Q: The target is an N-acetyltransferase from Bacillota: MIRPLVESDFNAAIQIVNRNWKNVYVGYVNQGLLNDAGCQERSQQLREDFINHRLSEYVWEESGQILGLLSMGTTADTDKASAFEIWRIYIAAEAQGKGIGGRLLVFAEQMAKENGYSEIIIWAFSENARAIRFYQKYGYQIDKKAYLNAPYLTYGTRLSKNIS

The starting minibinder is: MDPLEIIESVDESKLTPRERAAYRLIKKMARRYRKNSVDQSFLEAVAEGFQRGDSVQDIYGYMRRSFA

Modelled complex:
Amino acid sequence: MIRPLVESDFNAAIQIVNRNWKNVYVGYVNQGLLNDAGCQERSQQLREDFINHRLSEYVWEESGQILGLLSMGTTADTDKASAFEIWRIYIAAEAQGKGIGGRLLVFAEQMAKENGYSEIIIWAFSENARAIRFYQKYGYQIDKKAYLNAPYLTYGTRLSKNIS
Amino acid sequence: MDPLEIIESVDESKLTPRERAAYRLIKKMARRYRKNSVDQSFLEAVAEGFQRGDSVQDIYGYMRRSFA
């Protein structure tokens, strides 16, 4: 079940994000982002995005347990100034493979349409082939690849979908 | 010169309100990276961006990526 994130969800949401980073990105993302200091910085950014209303935050909940996080809003990409962006989409490891990711994508696209957007974008680390294939199956197309400088120090791939 | 000094020396009177908001977030992240000993290559990259004349919005966009 998809519902808005509330403050009492932060610890569970932060754990999902940080565990995904350590488990999935360990082979190619700057290791300085995968230590405790990096995890704390990422957790602070999530909290700031919510408190300042920079992003719309939603969770996937089952039986009182938070199993997914979706963050979305306007993009910072200057070459896509009119696009909506999925900023975070993460699923707890024990909940993967149940179609939750697709349900979160469809929800984000519907929210973008309701807010007047005709295009939605998402970034993935280029080495995360599973995520890129997943977005492509849902109709996203690669439109940009770029080296992501510090703090990431790895390649990123932007995908785009027309949702008119 | 110290990257954080470079980052903090941008003339805010030349920024639009949107640019100024992004710049304040850049400074806040830079100070956290210094204080908490997060990867320091970030500070060097941001300072270099300002020195070569990159826009505040482009620098903010480089800094704030979340991925799935």
């Amino acid at each position: 079940m998809i519902r808005p994130l509330v403050e009492s969800d932060f610890n569970a949401a932060i754990q999902i994000v940080n565990r995904n980073w350590k488990n999935v990105y360990v082979g190619y993302v700057n290791q300085g982002l995968l230590n405790d200091a990096g995890c704390q910085e990422r957790s602070q950014q999530l909290r700031e995005d919510f408190i300042n209303h920079r992003l719309s935050e939603y969770v996937w909940e089952e039986s009182g347990q938070i199993l997914g996080l979706l963050s979305m809003g306007t993009t910072a990409d200057t070459d896509k100034a009119s696009a909506f962006e999925i900023w975070r989409i993460y699923i707890a490891a024990e909940a993967q493979g149940k179609g939750i990711g697709g349900r979160l994508l469809v929800f984000a696209e519907q929210m973008a349409k309701e807010n007047g957007y005709s295009e939605i974008i998402i970034w993935a680390f280029s080495e995360n082939a599973r995520a890129i294939r997943f977005y492509q199956k849902y109709g996203y197309q690669i439109d940009k690849k770029a080296y992501l400088n510090a703090p990431y120090l790895t390649y990123g791939t932007r995908l785009s979908k027309n949702i008119s | 010169m110290d990257p954080l000094e470079i980052i903090e020396s941008v003339d805010e009177s030349k920024l639009t309100p949107r640019e100024r908001a992004a710049y304040r977030l850049i400074k806040k992240m830079a100070r956290r990276y210094r204080k908490n000993s997060v990867d320091q290559s970030f500070l060097e990259a941001v300072a270099e961006g300002f020195q070569r004349g990159d826009s505040v919005q482009d620098i903010y966009g480089y800094m704030r990526r979340s991925f799935a």

A: The structures and binding outcomes here are all predictions, so experiments might show something different.

Q: The binder's S66, in helix 4, rests against target W87 and R88. Any binding penalty from S to A at position 66?

A: None; it's a predicted bonus, and the swap is kept. The binder shifts, and A66 meets target P151 and Y152, with a backbone hydrogen bond to Y152. A methyl group probably suits those rings better than a hydroxyl.

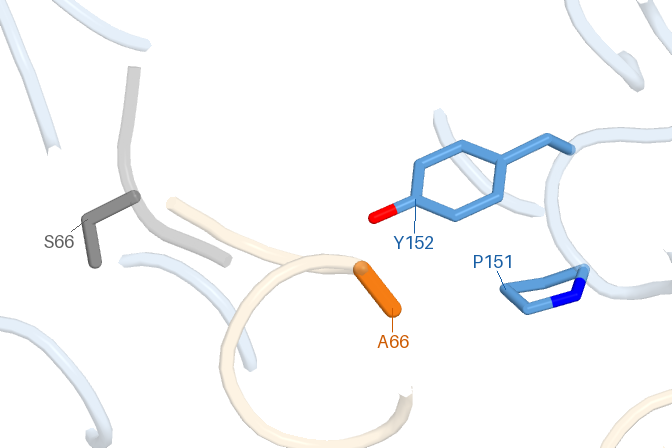
S to A at position 66, old binder laid onto the new pose, with the old side chain gray, the new orange, and target P151 and Y152 blue. Throughout, dashed lines are the polar contacts of just the one model drawn; a bond that most other predictions lack is treated as absent in the text.

Q: Binder R52 has no steady partner, while F67 lies against target L33, G38, E41, R42 and Q45. Do R to L at position 52 and F to L at position 67 make a stronger or weaker binder than the best design so far?

A: A far weaker one is predicted, with no reliable placement. Leucine may not cover the ring's broad patch, though neither swap is isolated.

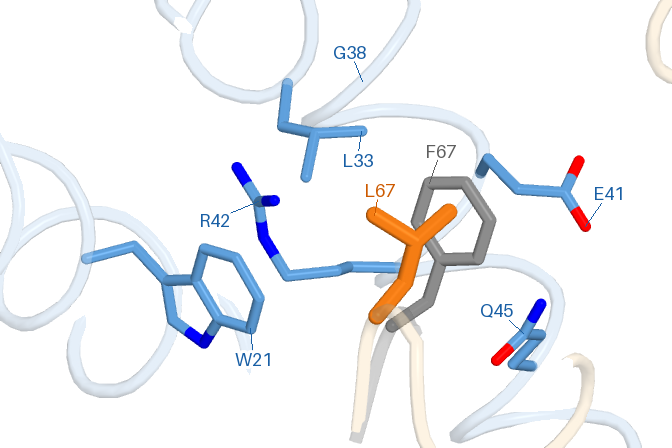
F to L at position 67, near target L33, E41, R42 and Q45.

Q: Binder R32 forms salt bridges with target E41 and E48, and binder A45 touches target A150. After R to V at position 32 and A to E at position 45, how well does it bind?

A: Much less well, by prediction, and no clear pose emerges. Losing the positive charge between two glutamates is a plausible cause, but either swap could contribute.

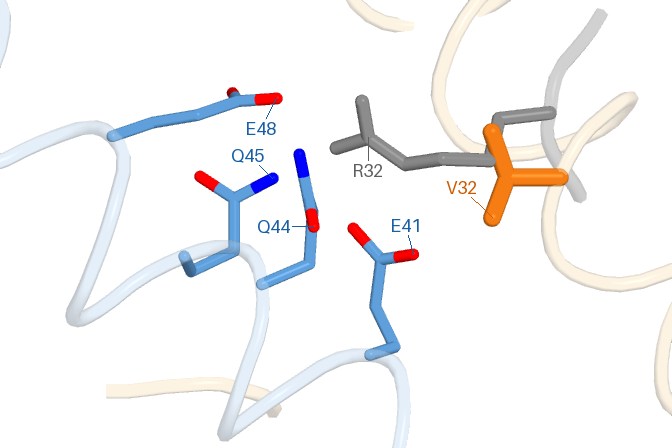
R to V at position 32, near target E41, Q44 and E48.

Q: Binder R64 pairs with target E48 and D49, and F67 covers the patch around target L33. With R to M at position 64 and F to I at position 67, should we expect improvement?

A: No, expect a decline. M64 still touches target R54 and W87 but forms no salt bridges, and I67 only grazes target Y152. Both losses may matter.

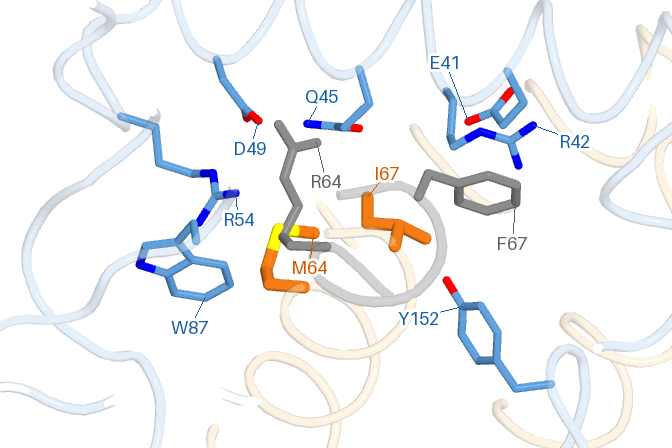
R to M at position 64 and F to I at position 67, near target R42, D49, W87 and Y152.

Q: Binder F42 sits on target P151, and Q57 brushes target A76 and T78. I'm worried F to L at position 42 and Q to L at position 57 might wreck binding. Should I be?

A: No, they're predicted to enhance it, and both carry forward. L42 stays on target P151, L57 settles against T78, and binder R18 and D58 gain hydrogen bonds to the target's backbone. The pair may seat the binder better along the T78 loop.

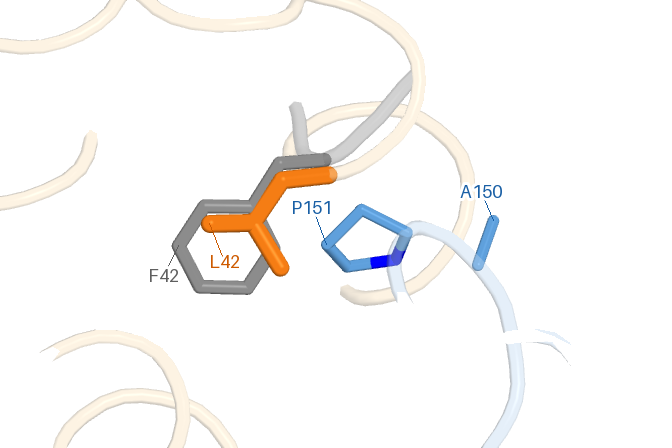
F to L at position 42, near target A150 and P151.

Q: Binder R32 bridges target E41 and E48 and leans on Q44. Is R to Y at position 32 likely to make the binder stickier?

A: No, it's predicted to be far less sticky, with no dependable pose. This lone swap suggests that an aromatic ring cannot replace arginine's charge and reach.

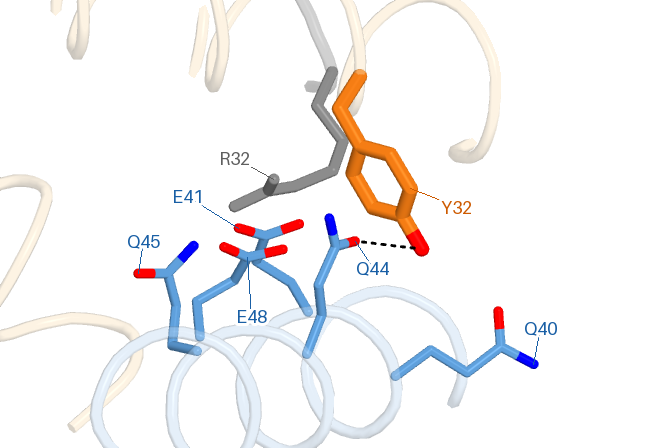
R to Y at position 32, near target E41, Q44 and E48.

Q: Binder L57 touches target T78, while R64 pairs with target D49 and lies on W87. Any penalty from L to N at position 57 and R to Y at position 64?

A: Yes, a large predicted one. N57 holds no steady contact, and Y64 only skims the target. The lost packing and salt bridge may both count.

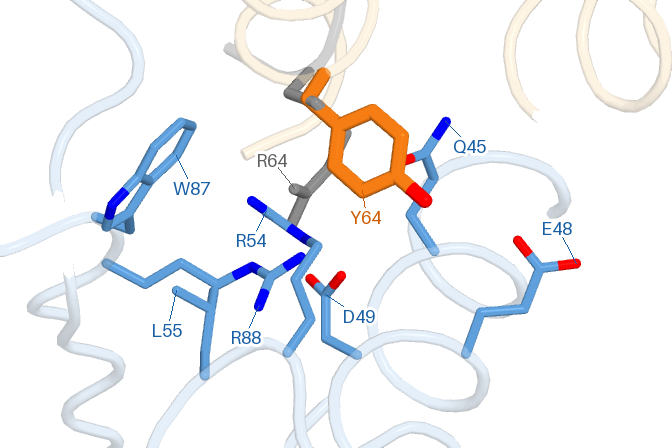
R to Y at position 64, near target Q45, D49, R54 and W87.

Q: Binder L25, in helix 2, rests on target R54. Does L to D at position 25 give a stronger or weaker binder?

A: Neither; predicted binding is equivalent, so leucine stays. D25 forms a salt bridge with R54, perhaps just repaying the lost packing.

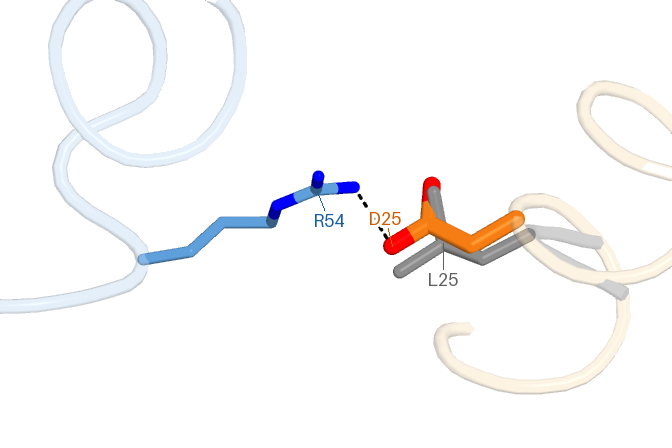
L to D at position 25, beside target R54.

Q: Binder A45 grazes target N149 and A150, while R65 pairs with target D77 and E85, hydrogen-bonds to T75 and lies against W87 and W123. After A to L at position 45 and R to F at position 65, how well does it bind?

A: Expect much weaker binding, with no trustworthy pose. Phenylalanine cannot pair with those acids, which may explain it, though the bulkier L45 could also interfere.

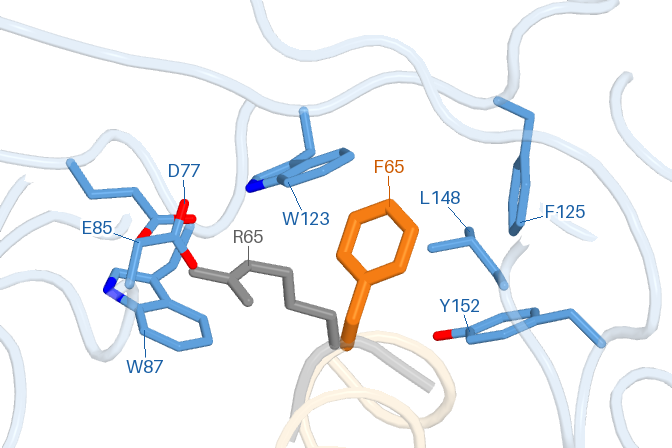
R to F at position 65, near target D77, E85, W87 and W123.

Q: Binder G61 lightly touches target A76 and W87. If we introduce G to V at position 61, should the binder improve?

A: No, expect a decline. V61 presses on A76, while binder R18 and L57 lose contacts with target T75 and T78. The added bulk may nudge the binder off that loop.

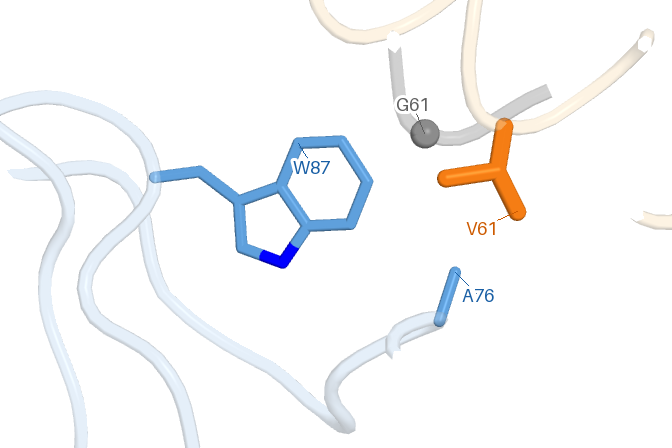
G to V at position 61, near target A76 and W87.

Q: Binder S55, in a loop, just reaches target T78. Should I worry that S to P at position 55 might wreck binding?

A: No, a gain is predicted, and this variant becomes the best design so far. P55 nestles against T78, and binder Y33 gains a hydrogen bond to target Q45. Proline may add nonpolar contact while stiffening the loop.

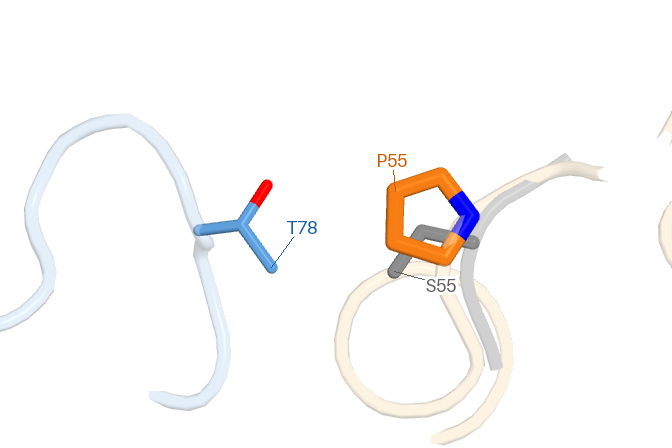
S to P at position 55, beside target T78.

Q: Binder L25 still leans on target R54. With P55 in place, is L to D at position 25 likely to make the binder stickier?

A: No, predicted binding is about unchanged, and the swap is left out. The salt bridge to R54 forms again, while binder Y33 loses its hydrogen bond, so the effects may cancel.

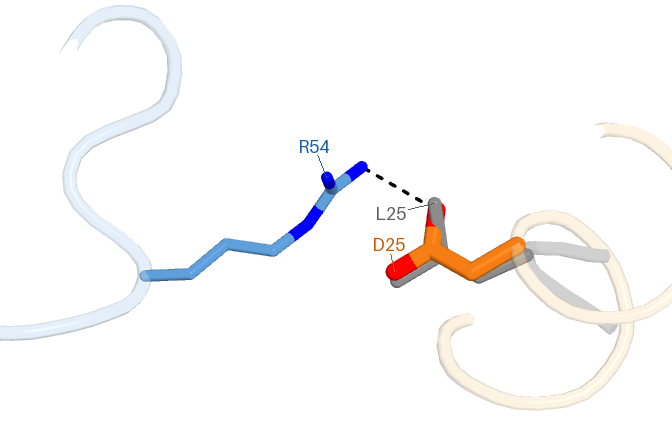
L to D at position 25, with target R54.

Q: Binder D58 hydrogen-bonds to target T78, and G61 skims target A76, W87 and Y152. Any penalty from D to T at position 58 and G to Y at position 61?

A: Yes, a heavy one is predicted. T58 has no lasting contact, Y61 meets A76, and binder K28 loses its salt bridge to target E48. Crowding at 61 would fit the valine result, but the lost hydrogen bonds may matter too.

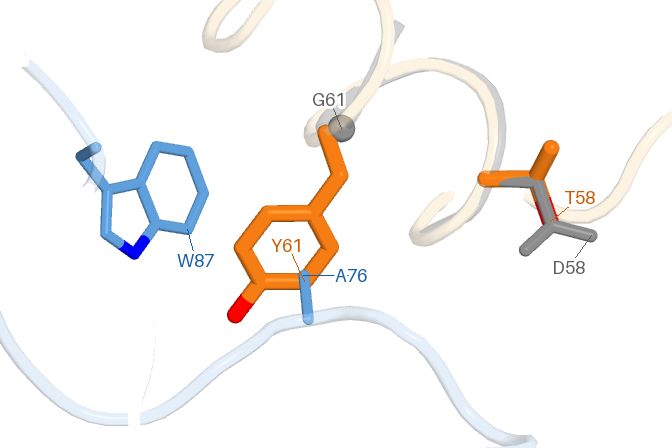
D to T at position 58 and G to Y at position 61, near target A76 and W87, old binder laid onto the new pose.

Q: Binder R32 pairs with target E41 and E48, and L42 covers target P151. Is a variant with R to M at position 32 and L to G at position 42 stronger or weaker?

A: Far weaker in the prediction, with no convincing placement. Methionine lacks the charge, and glycine removes packing and may loosen helix 3, so either could be responsible.

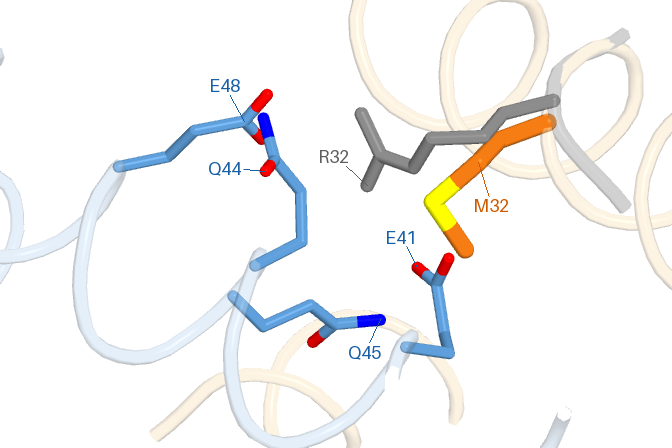
R to M at position 32, near target E41 and E48, variant laid onto the earlier pose.

Q: Binder D58 holds target T78, and R65 bridges target D77 and E85. After D to I at position 58 and R to Q at position 65, how well does it bind?

A: It's expected to bind far less well, and its pose is uncertain. Isoleucine's side chain cannot hydrogen-bond and glutamine is neutral, so the pair probably undoes this polar network.

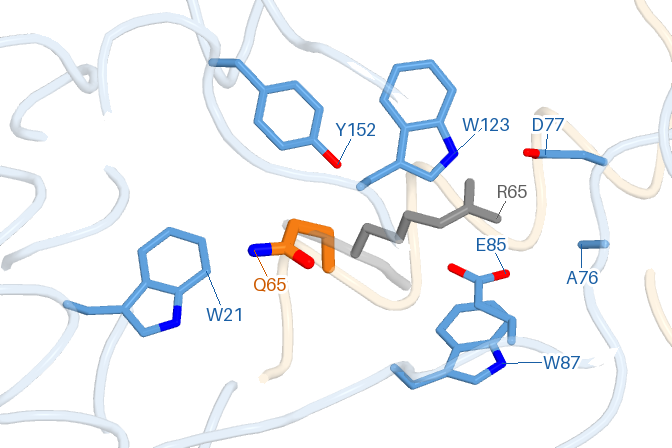
R to Q at position 65, near target D77, E85 and W87, variant laid onto the earlier pose.

Q: Binder L42 touches target P151, and R65 engages target T75, D77, E85, W87 and W123. Should we expect improvement from L to F at position 42 and R to K at position 65?

A: No, expect weaker binding. F42 still touches P151, and K65 keeps the salt bridges and packing but loses the hydrogen bond to T75. Charge alone may not suffice, though the return of F42 could also cost something.

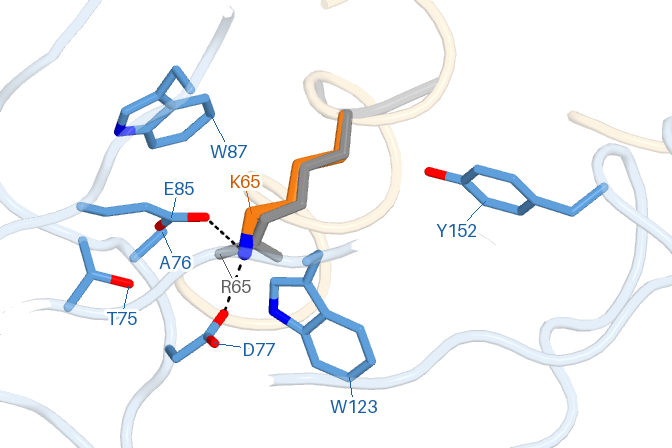
R to K at position 65, near target T75, D77, E85 and W123.

Q: Binder L25 rests on target R54, while Y33 touches target E41 and hydrogen-bonds to Q45. Should I worry about L to D at position 25 with Y to I at position 33?

A: No, predicted binding improves, and both are kept. D25 pairs with R54 and I33 has no steady partner, while binder M29 and A66 gain contacts with target Q45 and L33, respectively. Since D25 alone is neutral, I33 or the combination probably helps, perhaps by letting neighbors settle closer.

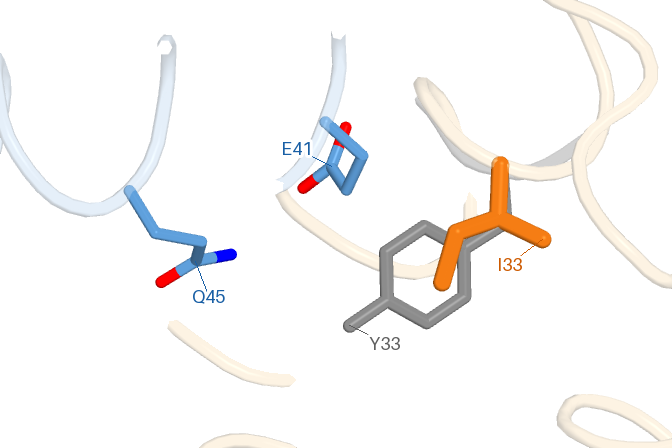
Y to I at position 33, near target E41 and Q45.

Q: Which design is best overall?

A: The one carrying D25, I33, L42, P55, L57 and A66, predicted to bind far better than the start, with a confidently modelled interface: MDPLEIIESVDESKLTPRERAAYRDIKKMARRIRKNSVDQSLLEAVAEGFQRGDPVLDIYGYMRRAFA

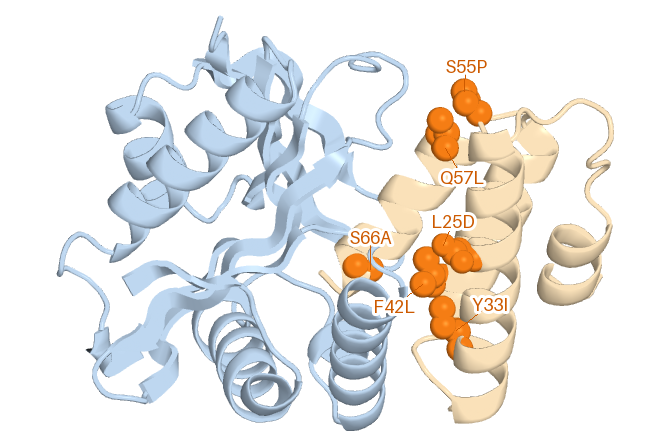
The whole complex, target pale blue and binder pale orange, with side chains that differ from the start as orange spheres.

Q: What does this target want from a binder?

A: The predictions favor arginines facing its acids: binder R32 at target E41 and E48, R64 at D49, and R65 at D77 and E85. The case is clearest for R32, the only one also changed alone. They also favor a small A66 by target Y152, an aromatic F67 across L33 and R42, and leucine at 42 on P151. Around target T78, they favor P55, L57 and a hydrogen-bonding D58. Aspartate at 25, facing target R54, comes out ahead only alongside I33. They argue against neutralizing the arginines, replacing the ring at 67 or adding bulk at 61.